Mutations in a minibinder against an actinomycete HEAT repeat protein

The target was a HEAT repeat-containing protein from Actinomycetes, or possibly one domain of it: MARSAAFERFLAGVTAPVTRDSLDEIPDIGALFDLVGQERLEAEDILVAKLATGDGRAAAALADAGCFRAVPALVEATLEAVPAATRVAAARALLELGDLSGEPALVRLLRTHAGSGYDRGAAVRLLAEFPDPDREVLYEVLSADPDPTARSEAVDVLLTLVGLGDDEVLWGDVLKSVGGRLLSPLTTVQTEALAELRAIVARWEAGEPIEDLTWRCDSEAVHRLVDELDSAEPNLGTRGLATLTGRDRTLAENLVLLRLHADRRAVRAAGALGVRRAVEPLRELLGTAEGPARAEIESVLATLAG

The starting design was a minibinder of 74 residues: MKEKMERLADRISDVIERAEDDPAALRALKNVFYGALLILSVKPNMSEEEFEDFLDNTEYAFRDILYQYKRRGR

This is the structural model for those sequences.
Amino acid sequence: MARSAAFERFLAGVTAPVTRDSLDEIPDIGALFDLVGQERLEAEDILVAKLATGDGRAAAALADAGCFRAVPALVEATLEAVPAATRVAAARALLELGDLSGEPALVRLLRTHAGSGYDRGAAVRLLAEFPDPDREVLYEVLSADPDPTARSEAVDVLLTLVGLGDDEVLWGDVLKSVGGRLLSPLTTVQTEALAELRAIVARWEAGEPIEDLTWRCDSEAVHRLVDELDSAEPNLGTRGLATLTGRDRTLAENLVLLRLHADRRAVRAAGALGVRRAVEPLRELLGTAEGPARAEIESVLATLAG
Amino acid sequence: MKEKMERLADRISDVIERAEDDPAALRALKNVFYGALLILSVKPNMSEEEFEDFLDNTEYAFRDILYQYKRRGR
């Protein structure tokens, strides 16, 4: 009959319009924990209904409440017709309630490229919280997801899972070595970087040193190239780079490859430095190039292939 | 690139400050920040609209991560 004050606060919060201040959590949701008996059951039913409208905040509330009877509704909220952000919230709530069925739902979300790259990035982060996460799913994201946001989350999670995340210096060196190229829209650049990442992970897990596979560079010329890539200079300086050998040469080539798709200076530098690794990426880029950019790529390819 | 990095740092600075006493939360936020820097490195030519969307979504990811860590601490 008469509702408790706590129930009225709960109801006001759950029915309030979403605002900037309530994006993450239902207002006054703490009132839920003051409810007992029939009022508690009714509030849980209201949260289930709210979840069904696509409100992922309700999933967190049900998990915090220990509402195991909501598990079937949370499972429904992971299905493909549901907005991706809500599917991720439901999968997290399931995990918090001890139900692992969210894991295959997250894998399906990633494999179908559902939602935005940001939604898929959140799915990737949540996968890492499951017991014994399947790392091959992360490699699938790195190889197949069209969005660099999802791919960047996958590399971050992968490195954390293998134990590199605890060594911040080594973490940074690995990311400098392969990270940007993993995000390239050029398939051939991305594929080469992924093979390097797999090799780094394999050595790391075998207990072998990896520092020789990461960013280790004292060359002034390479550091200058990093600075020039971020500048408005009309050309990249290639003097001093042409005499580089070994690791320093490889790093200079990696920087050129990193920007091929977006910086005509990098295309010219590939030619000037004789970066043969750029041949297949330039052929890929040629497929969408027009006008002077196309002619320039063709000229560089003739120089490199000759 | 310095300008875009500064705008990114400005957008997320108060979220990072709120995680200052939780090492696990801070590490998770730093990882997302490094991911954002990688995206800037391969997308140097984002339009202003694309960049604002990028900032909004990055900030949202930061807020979500901080929220989840605080929930666990309860």

The site was a long, largely helical surface. The binder's second helix lay along target Trp171, Leu175, Gly179 and Leu183, while its third crossed a more charged region that included target Asp24, Glu25, Arg92, Arg125 and Glu129. Nothing was measured at the bench, and all structures and outcomes were computed. Every mutation below was made in the binder.

1. Val42Phe/Arg63Ile. Val42 packed against target Gly180, Leu183 and Leu258 and made a backbone hydrogen bond to His261, and Arg63 sat near the like charge of target Arg20. Much weaker binding was computed for the mutant, and the starting design was kept. No reliable bound arrangement emerged, so there were no new contacts to read. A phenyl ring may have been too large for the valine's place, although the change at 63 could also have contributed.

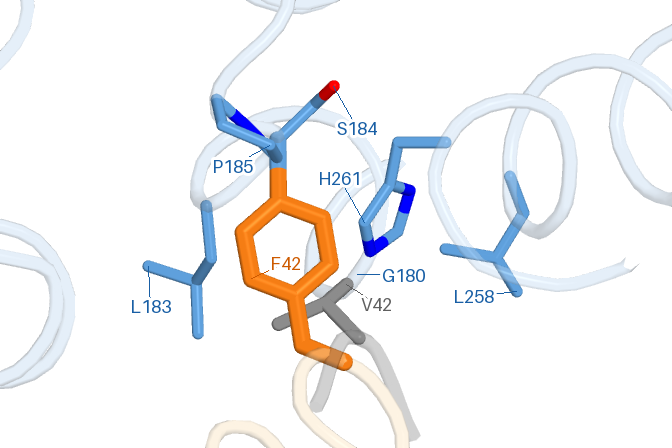
Val42Phe beside target Gly180, Leu183, Leu258 and His261, with the old side chain in gray, the new one in orange and target residues in blue. Dashes in these pictures mark polar contacts in a single prediction; the discussion ignores those that don't recur across predictions.

2. Lys43Leu/Arg74Asp. Lys43, in a loop, only grazed target Pro148, and the terminal Arg74 formed a salt bridge with target Glu25. The pair was predicted to be roughly neutral for binding and was not carried forward. Leu43 brushed Pro148 and His261, Asp74 found no stable partner, and binder Leu38 gained packing on target Leu183. The terminal salt bridge seemed dispensable, perhaps because chain ends are mobile, unless the added packing masked its loss.

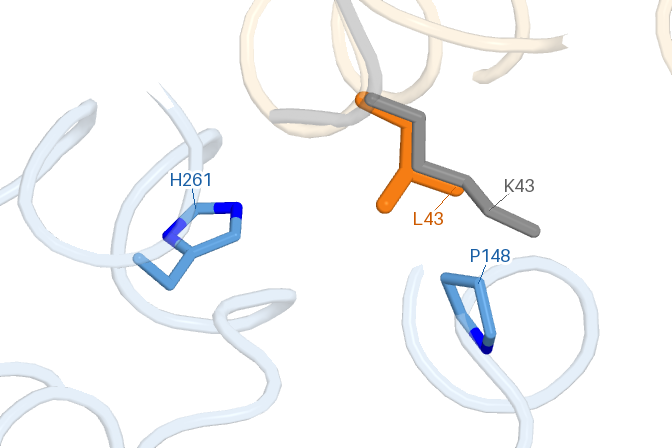
Lys43Leu with target Pro148 and His261.

3. Tyr34Phe/Ala61Met. Tyr34, on the second helix, rested on target Trp171 and Leu175, while Ala61, on the third, hardly reached target Arg125. Relative to the starting design, the mutant was predicted to be a better binder, and it became the best design so far. Phe34 stayed on Trp171, and Met61 extended to target Tyr118, Thr149 and Glu153. The long, flexible methionine plausibly filled space that alanine had left empty, and dropping the hydroxyl may have suited the nonpolar patch at 34. Neither mutation was tested alone.

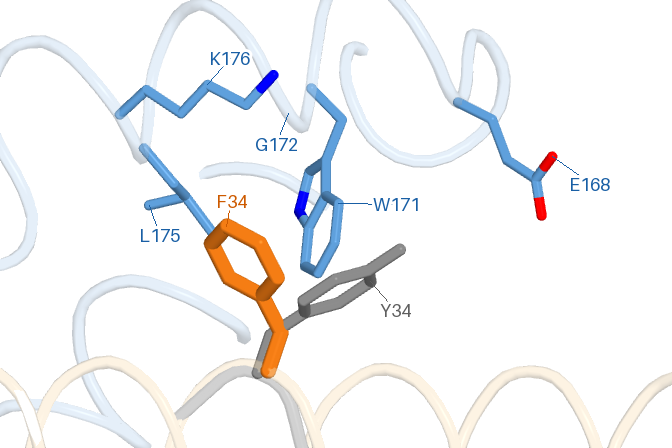
Tyr34Phe among target Glu168, Trp171, Gly172, Leu175 and Lys176.

4. Asp64Glu. In the best design so far, binder Asp64 formed a salt bridge with target Arg125 and lay close to the like charge of target Asp24. The calculation gave much weaker binding, and the mutation was dropped. Glu64 lost the bridge and made only marginal contact with Asp24, while binder Arg71 lost its packing and backbone hydrogen bond at target Ala60. Since the charge was unchanged, the extra methylene probably misplaced the carboxylate and disturbed this end of the helix.

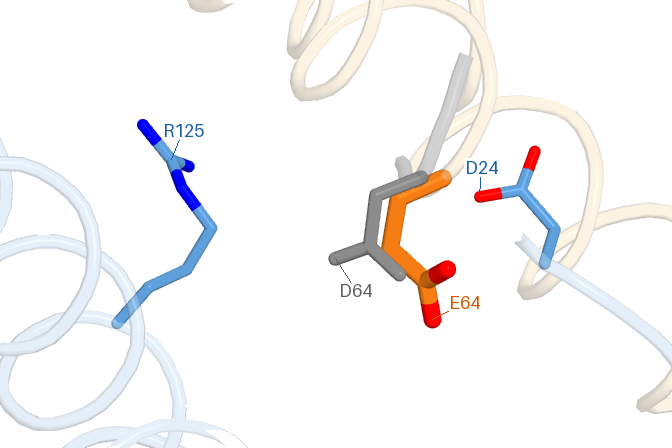
Binder Asp64Glu with target Asp24 and Arg125.

5. Arg27Ser. Arg27, on the second helix, donated a hydrogen bond to the backbone of target Gly165. The mutation was a large predicted loss for binding and was discarded. The model could not place the mutant on the target with any certainty. Serine has neither arginine's reach nor its charge, and both may have mattered beside this acidic stretch of the target.

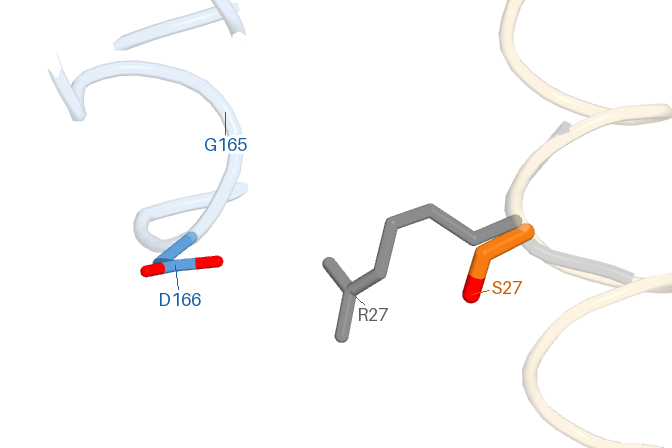
Arg27Ser, laid onto the earlier design's pose, with target Gly165 and Asp166.

6. Arg72Lys. Arg72, late in the third helix, paired with target Glu129 and lay near the positive charge of target Arg92. Compared with the best design so far, the mutant was modelled as an about equivalent binder, and arginine was retained. Lys72 kept both the salt bridge and the proximity to Arg92, and binder Phe34 picked up contact with target Lys176. Either long, positive side chain appeared able to serve Glu129.

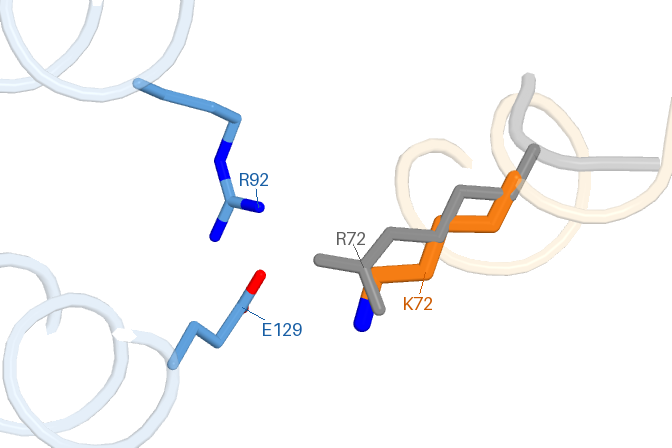
Arg72Lys with target Arg92 and Glu129.

7. Asn31Gly. Asn31 packed on target Asp156 and Trp171, one helical turn from binder Arg27. Tighter binding was computed, and this mutant, which also carried Phe34 and Met61, became the best design so far. Gly31 scarcely touched either residue, but Arg27 now formed a salt bridge with Asp156, hydrogen-bonded to target Thr160 and packed on Trp171. Removing the asparagine side chain apparently made room for the arginine. That seemed to outweigh glycine's usual cost in a helix, along with the lost contacts of binder Glu59 with target Arg20 and binder Tyr60 with target Leu23.

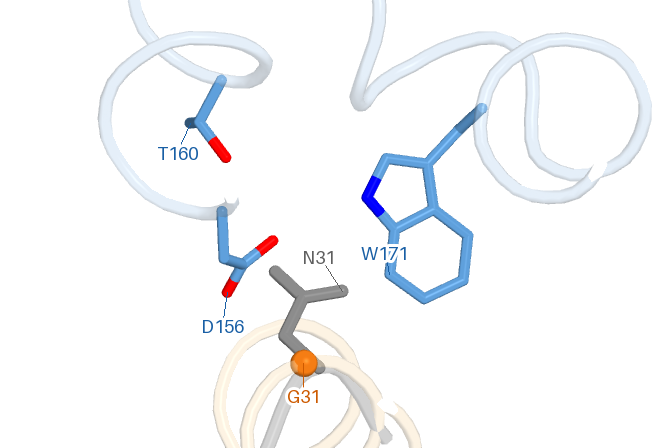
Asn31Gly with target Asp156, Thr160 and Trp171.

8. Arg72Leu. Arg72 still bridged to target Glu129 next to target Arg92. The substitution came out as a large loss for predicted binding and was not kept. Leu72 lay against target Glu96 with no salt bridge, and binder Phe34 lost its contact with target Lys176. Given that lysine had been tolerated, the positive charge was probably worth more than any relief from repulsion by Arg92.

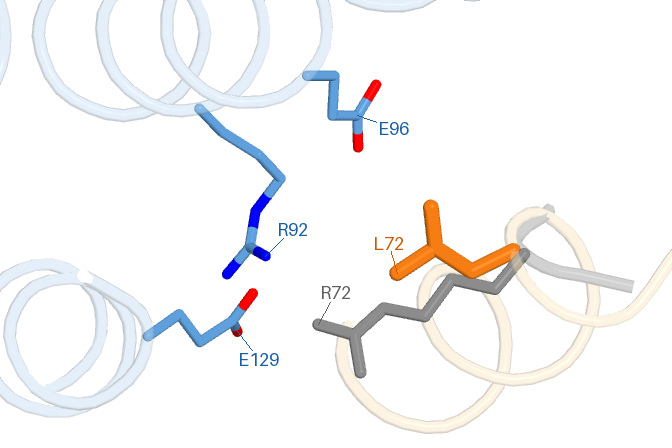
Arg72Leu with target Arg92, Glu96 and Glu129.

9. Phe34Tyr/Ser41Glu. Phe34 packed on target Trp171, Leu175 and Lys176, and Ser41 made a backbone hydrogen bond to target Arg259. Against the best design so far, the pair made a far poorer binder in the prediction and was set aside. No dependable complex was obtained. Tyrosine had been compatible with docking in the starting design, so suspicion fell more on the larger, charged glutamate at a close backbone contact, though it was not tested separately.

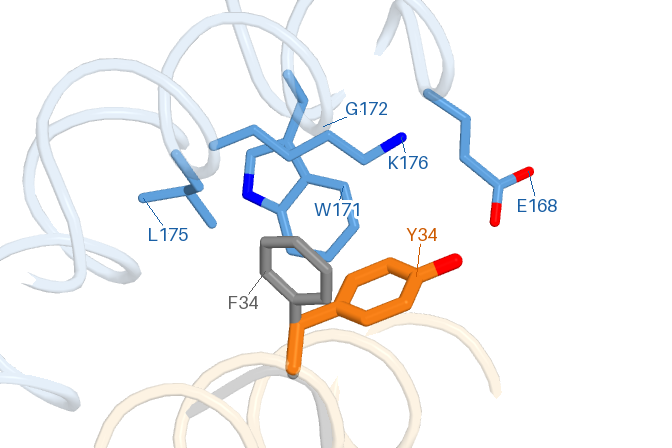
Phe34Tyr, laid onto the earlier design's pose, with target Trp171, Leu175 and Lys176.

10. Val42His/Tyr67Lys. Val42 sat against target Gly180, Leu183 and Leu258, while Tyr67 packed on target Asp24 and Glu25 and hydrogen-bonded to the latter. Computed binding was much weaker, and neither mutation was retained. His42 kept the valine's contacts, reached target Ser184 and added hydrogen bonds to Gly180 and His261. Lys67 barely met Asp24 despite its complementary charge. Binder Gln68 gained a hydrogen bond to target Arg92, but binder Arg27 and Phe34 lost packing on Trp171 and Lys176, respectively. Losing the tyrosine may have been costly, or the imidazole may have shifted the second helix. The added hydrogen bonds evidently did not compensate.

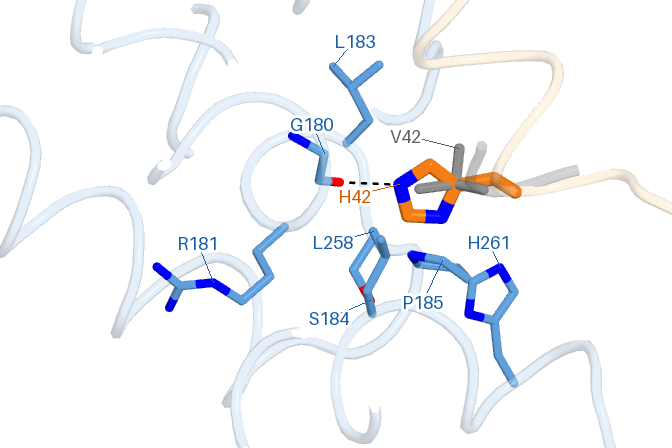
Val42His among target Gly180, Leu183, Ser184, Leu258 and His261.

11. Tyr67Leu/Gln68His. Tyr67 lay over target Asp24 and Glu25, and its neighbour Gln68 packed on target Arg92. The pair was a predicted loss for binding, and the best design so far stood. Leu67 kept the Asp24 packing but no longer engaged Glu25, and His68 hydrogen-bonded to Arg92. Leucine, like lysine before it, did not reproduce the contacts of tyrosine's ring and hydroxyl, which was a plausible cause, although histidine may have shared the cost.

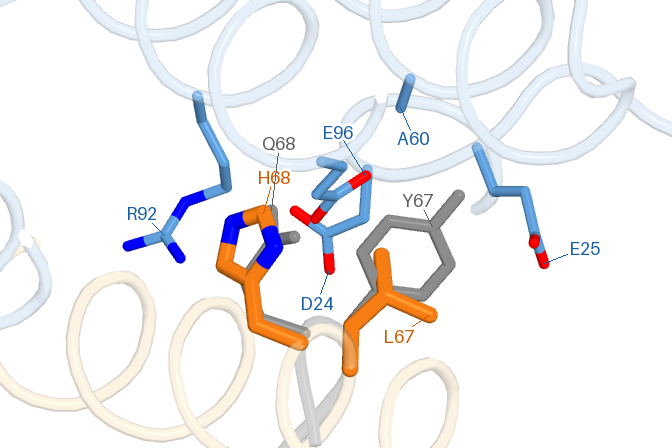
Tyr67Leu/Gln68His with target Asp24, Glu25, Arg92 and Glu96.

12. Phe34Tyr/Gln68Asn. Phe34 contacted target Trp171, Leu175 and Lys176, and Gln68 leaned on target Arg92. Relative to the best design so far, the mutant was expected to be a poorer binder and was not taken further. Tyr34 held Trp171 and Leu175 but not Lys176, while Asn68 still packed on Arg92. Binder Tyr67 lost its hydrogen bond to target Glu25, and binder Arg71 gained packing on target Asp64 but came near the like charge of Arg92. Either the hydroxyl at 34 or the shorter amide at 68 could have unsettled the fit.

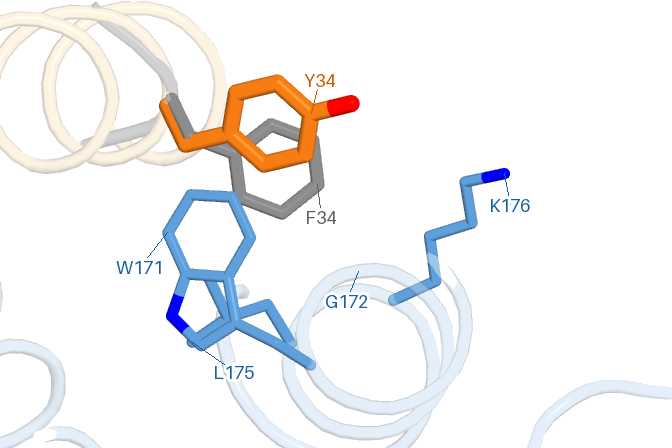
Phe34Tyr with target Trp171, Gly172, Leu175 and Lys176.

13. Phe54Tyr. Phe54, on the third helix, made only glancing contact with target Tyr118. Computed binding was essentially unaltered, and phenylalanine stayed. Tyr54 touched Tyr118 just as lightly, which suggested that the hydroxyl had little to gain or disturb at the edge of the interface.

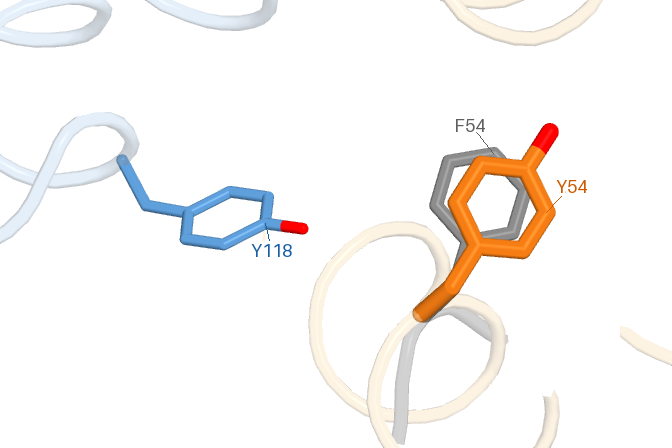
Phe54Tyr with target Tyr118.

14. Lys30Leu/Phe34Tyr. Lys30 formed a salt bridge with target Glu168, one turn from where Phe34 met target Trp171, Leu175 and Lys176. The pair was modelled as a large loss for binding and was dropped. Leu30 packed on Trp171 in place of the bridge, and Tyr34 again missed Lys176. Binder Leu38 gained target Leu183, but binder Pro44 lost its packing on target Arg259, and binder Tyr67 its hydrogen bond to target Glu25. The missing charge pair was a likely contributor, though its effect could not be separated from the tyrosine's.

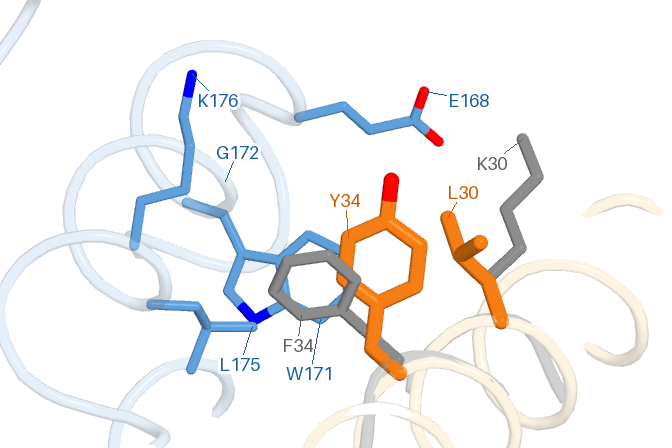
Lys30Leu/Phe34Tyr with target Glu168, Trp171, Leu175 and Lys176.

The best design overall was mutant 7, which carried Asn31Gly/Tyr34Phe/Ala61Met and was predicted to bind better than the starting design: MKEKMERLADRISDVIERAEDDPAALRALKGVFFGALLILSVKPNMSEEEFEDFLDNTEYMFRDILYQYKRRGR

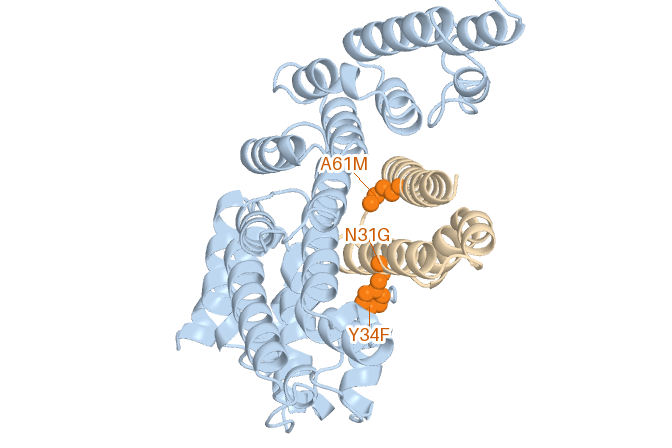
The whole final complex, with the target in pale blue, the binder in pale orange and the side chains that differ from the start as orange spheres.

On the binder's second helix, the predictions favored arginine at 27, reaching target Asp156, Thr160, Gly165 and Trp171, with glycine at 31 to leave it room. They also favored Lys30 opposite target Glu168, Phe34 on target Trp171 and Leu175, and the compact Ser41 and Val42 near target Arg259 and Leu183, although these preferences came only from double mutants. Every mutant that restored tyrosine at 34 fared worse, but always alongside another change.

On the third helix, the predictions favored the short aspartate at 64 and a positive side chain at 72 for target Glu129. With the same caution about double mutants, they favored Met61 against target Tyr118, Thr149 and Glu153, Tyr67 on target Asp24 and Glu25, and Gln68 beside target Arg92. Positions 43, 54 and 74 appeared tolerant of the changes tried. The predictions argued against shortening Arg27, lengthening binder Asp64, trading the salt bridges at 30 or 72 for leucine, and putting larger side chains at 41 or 42.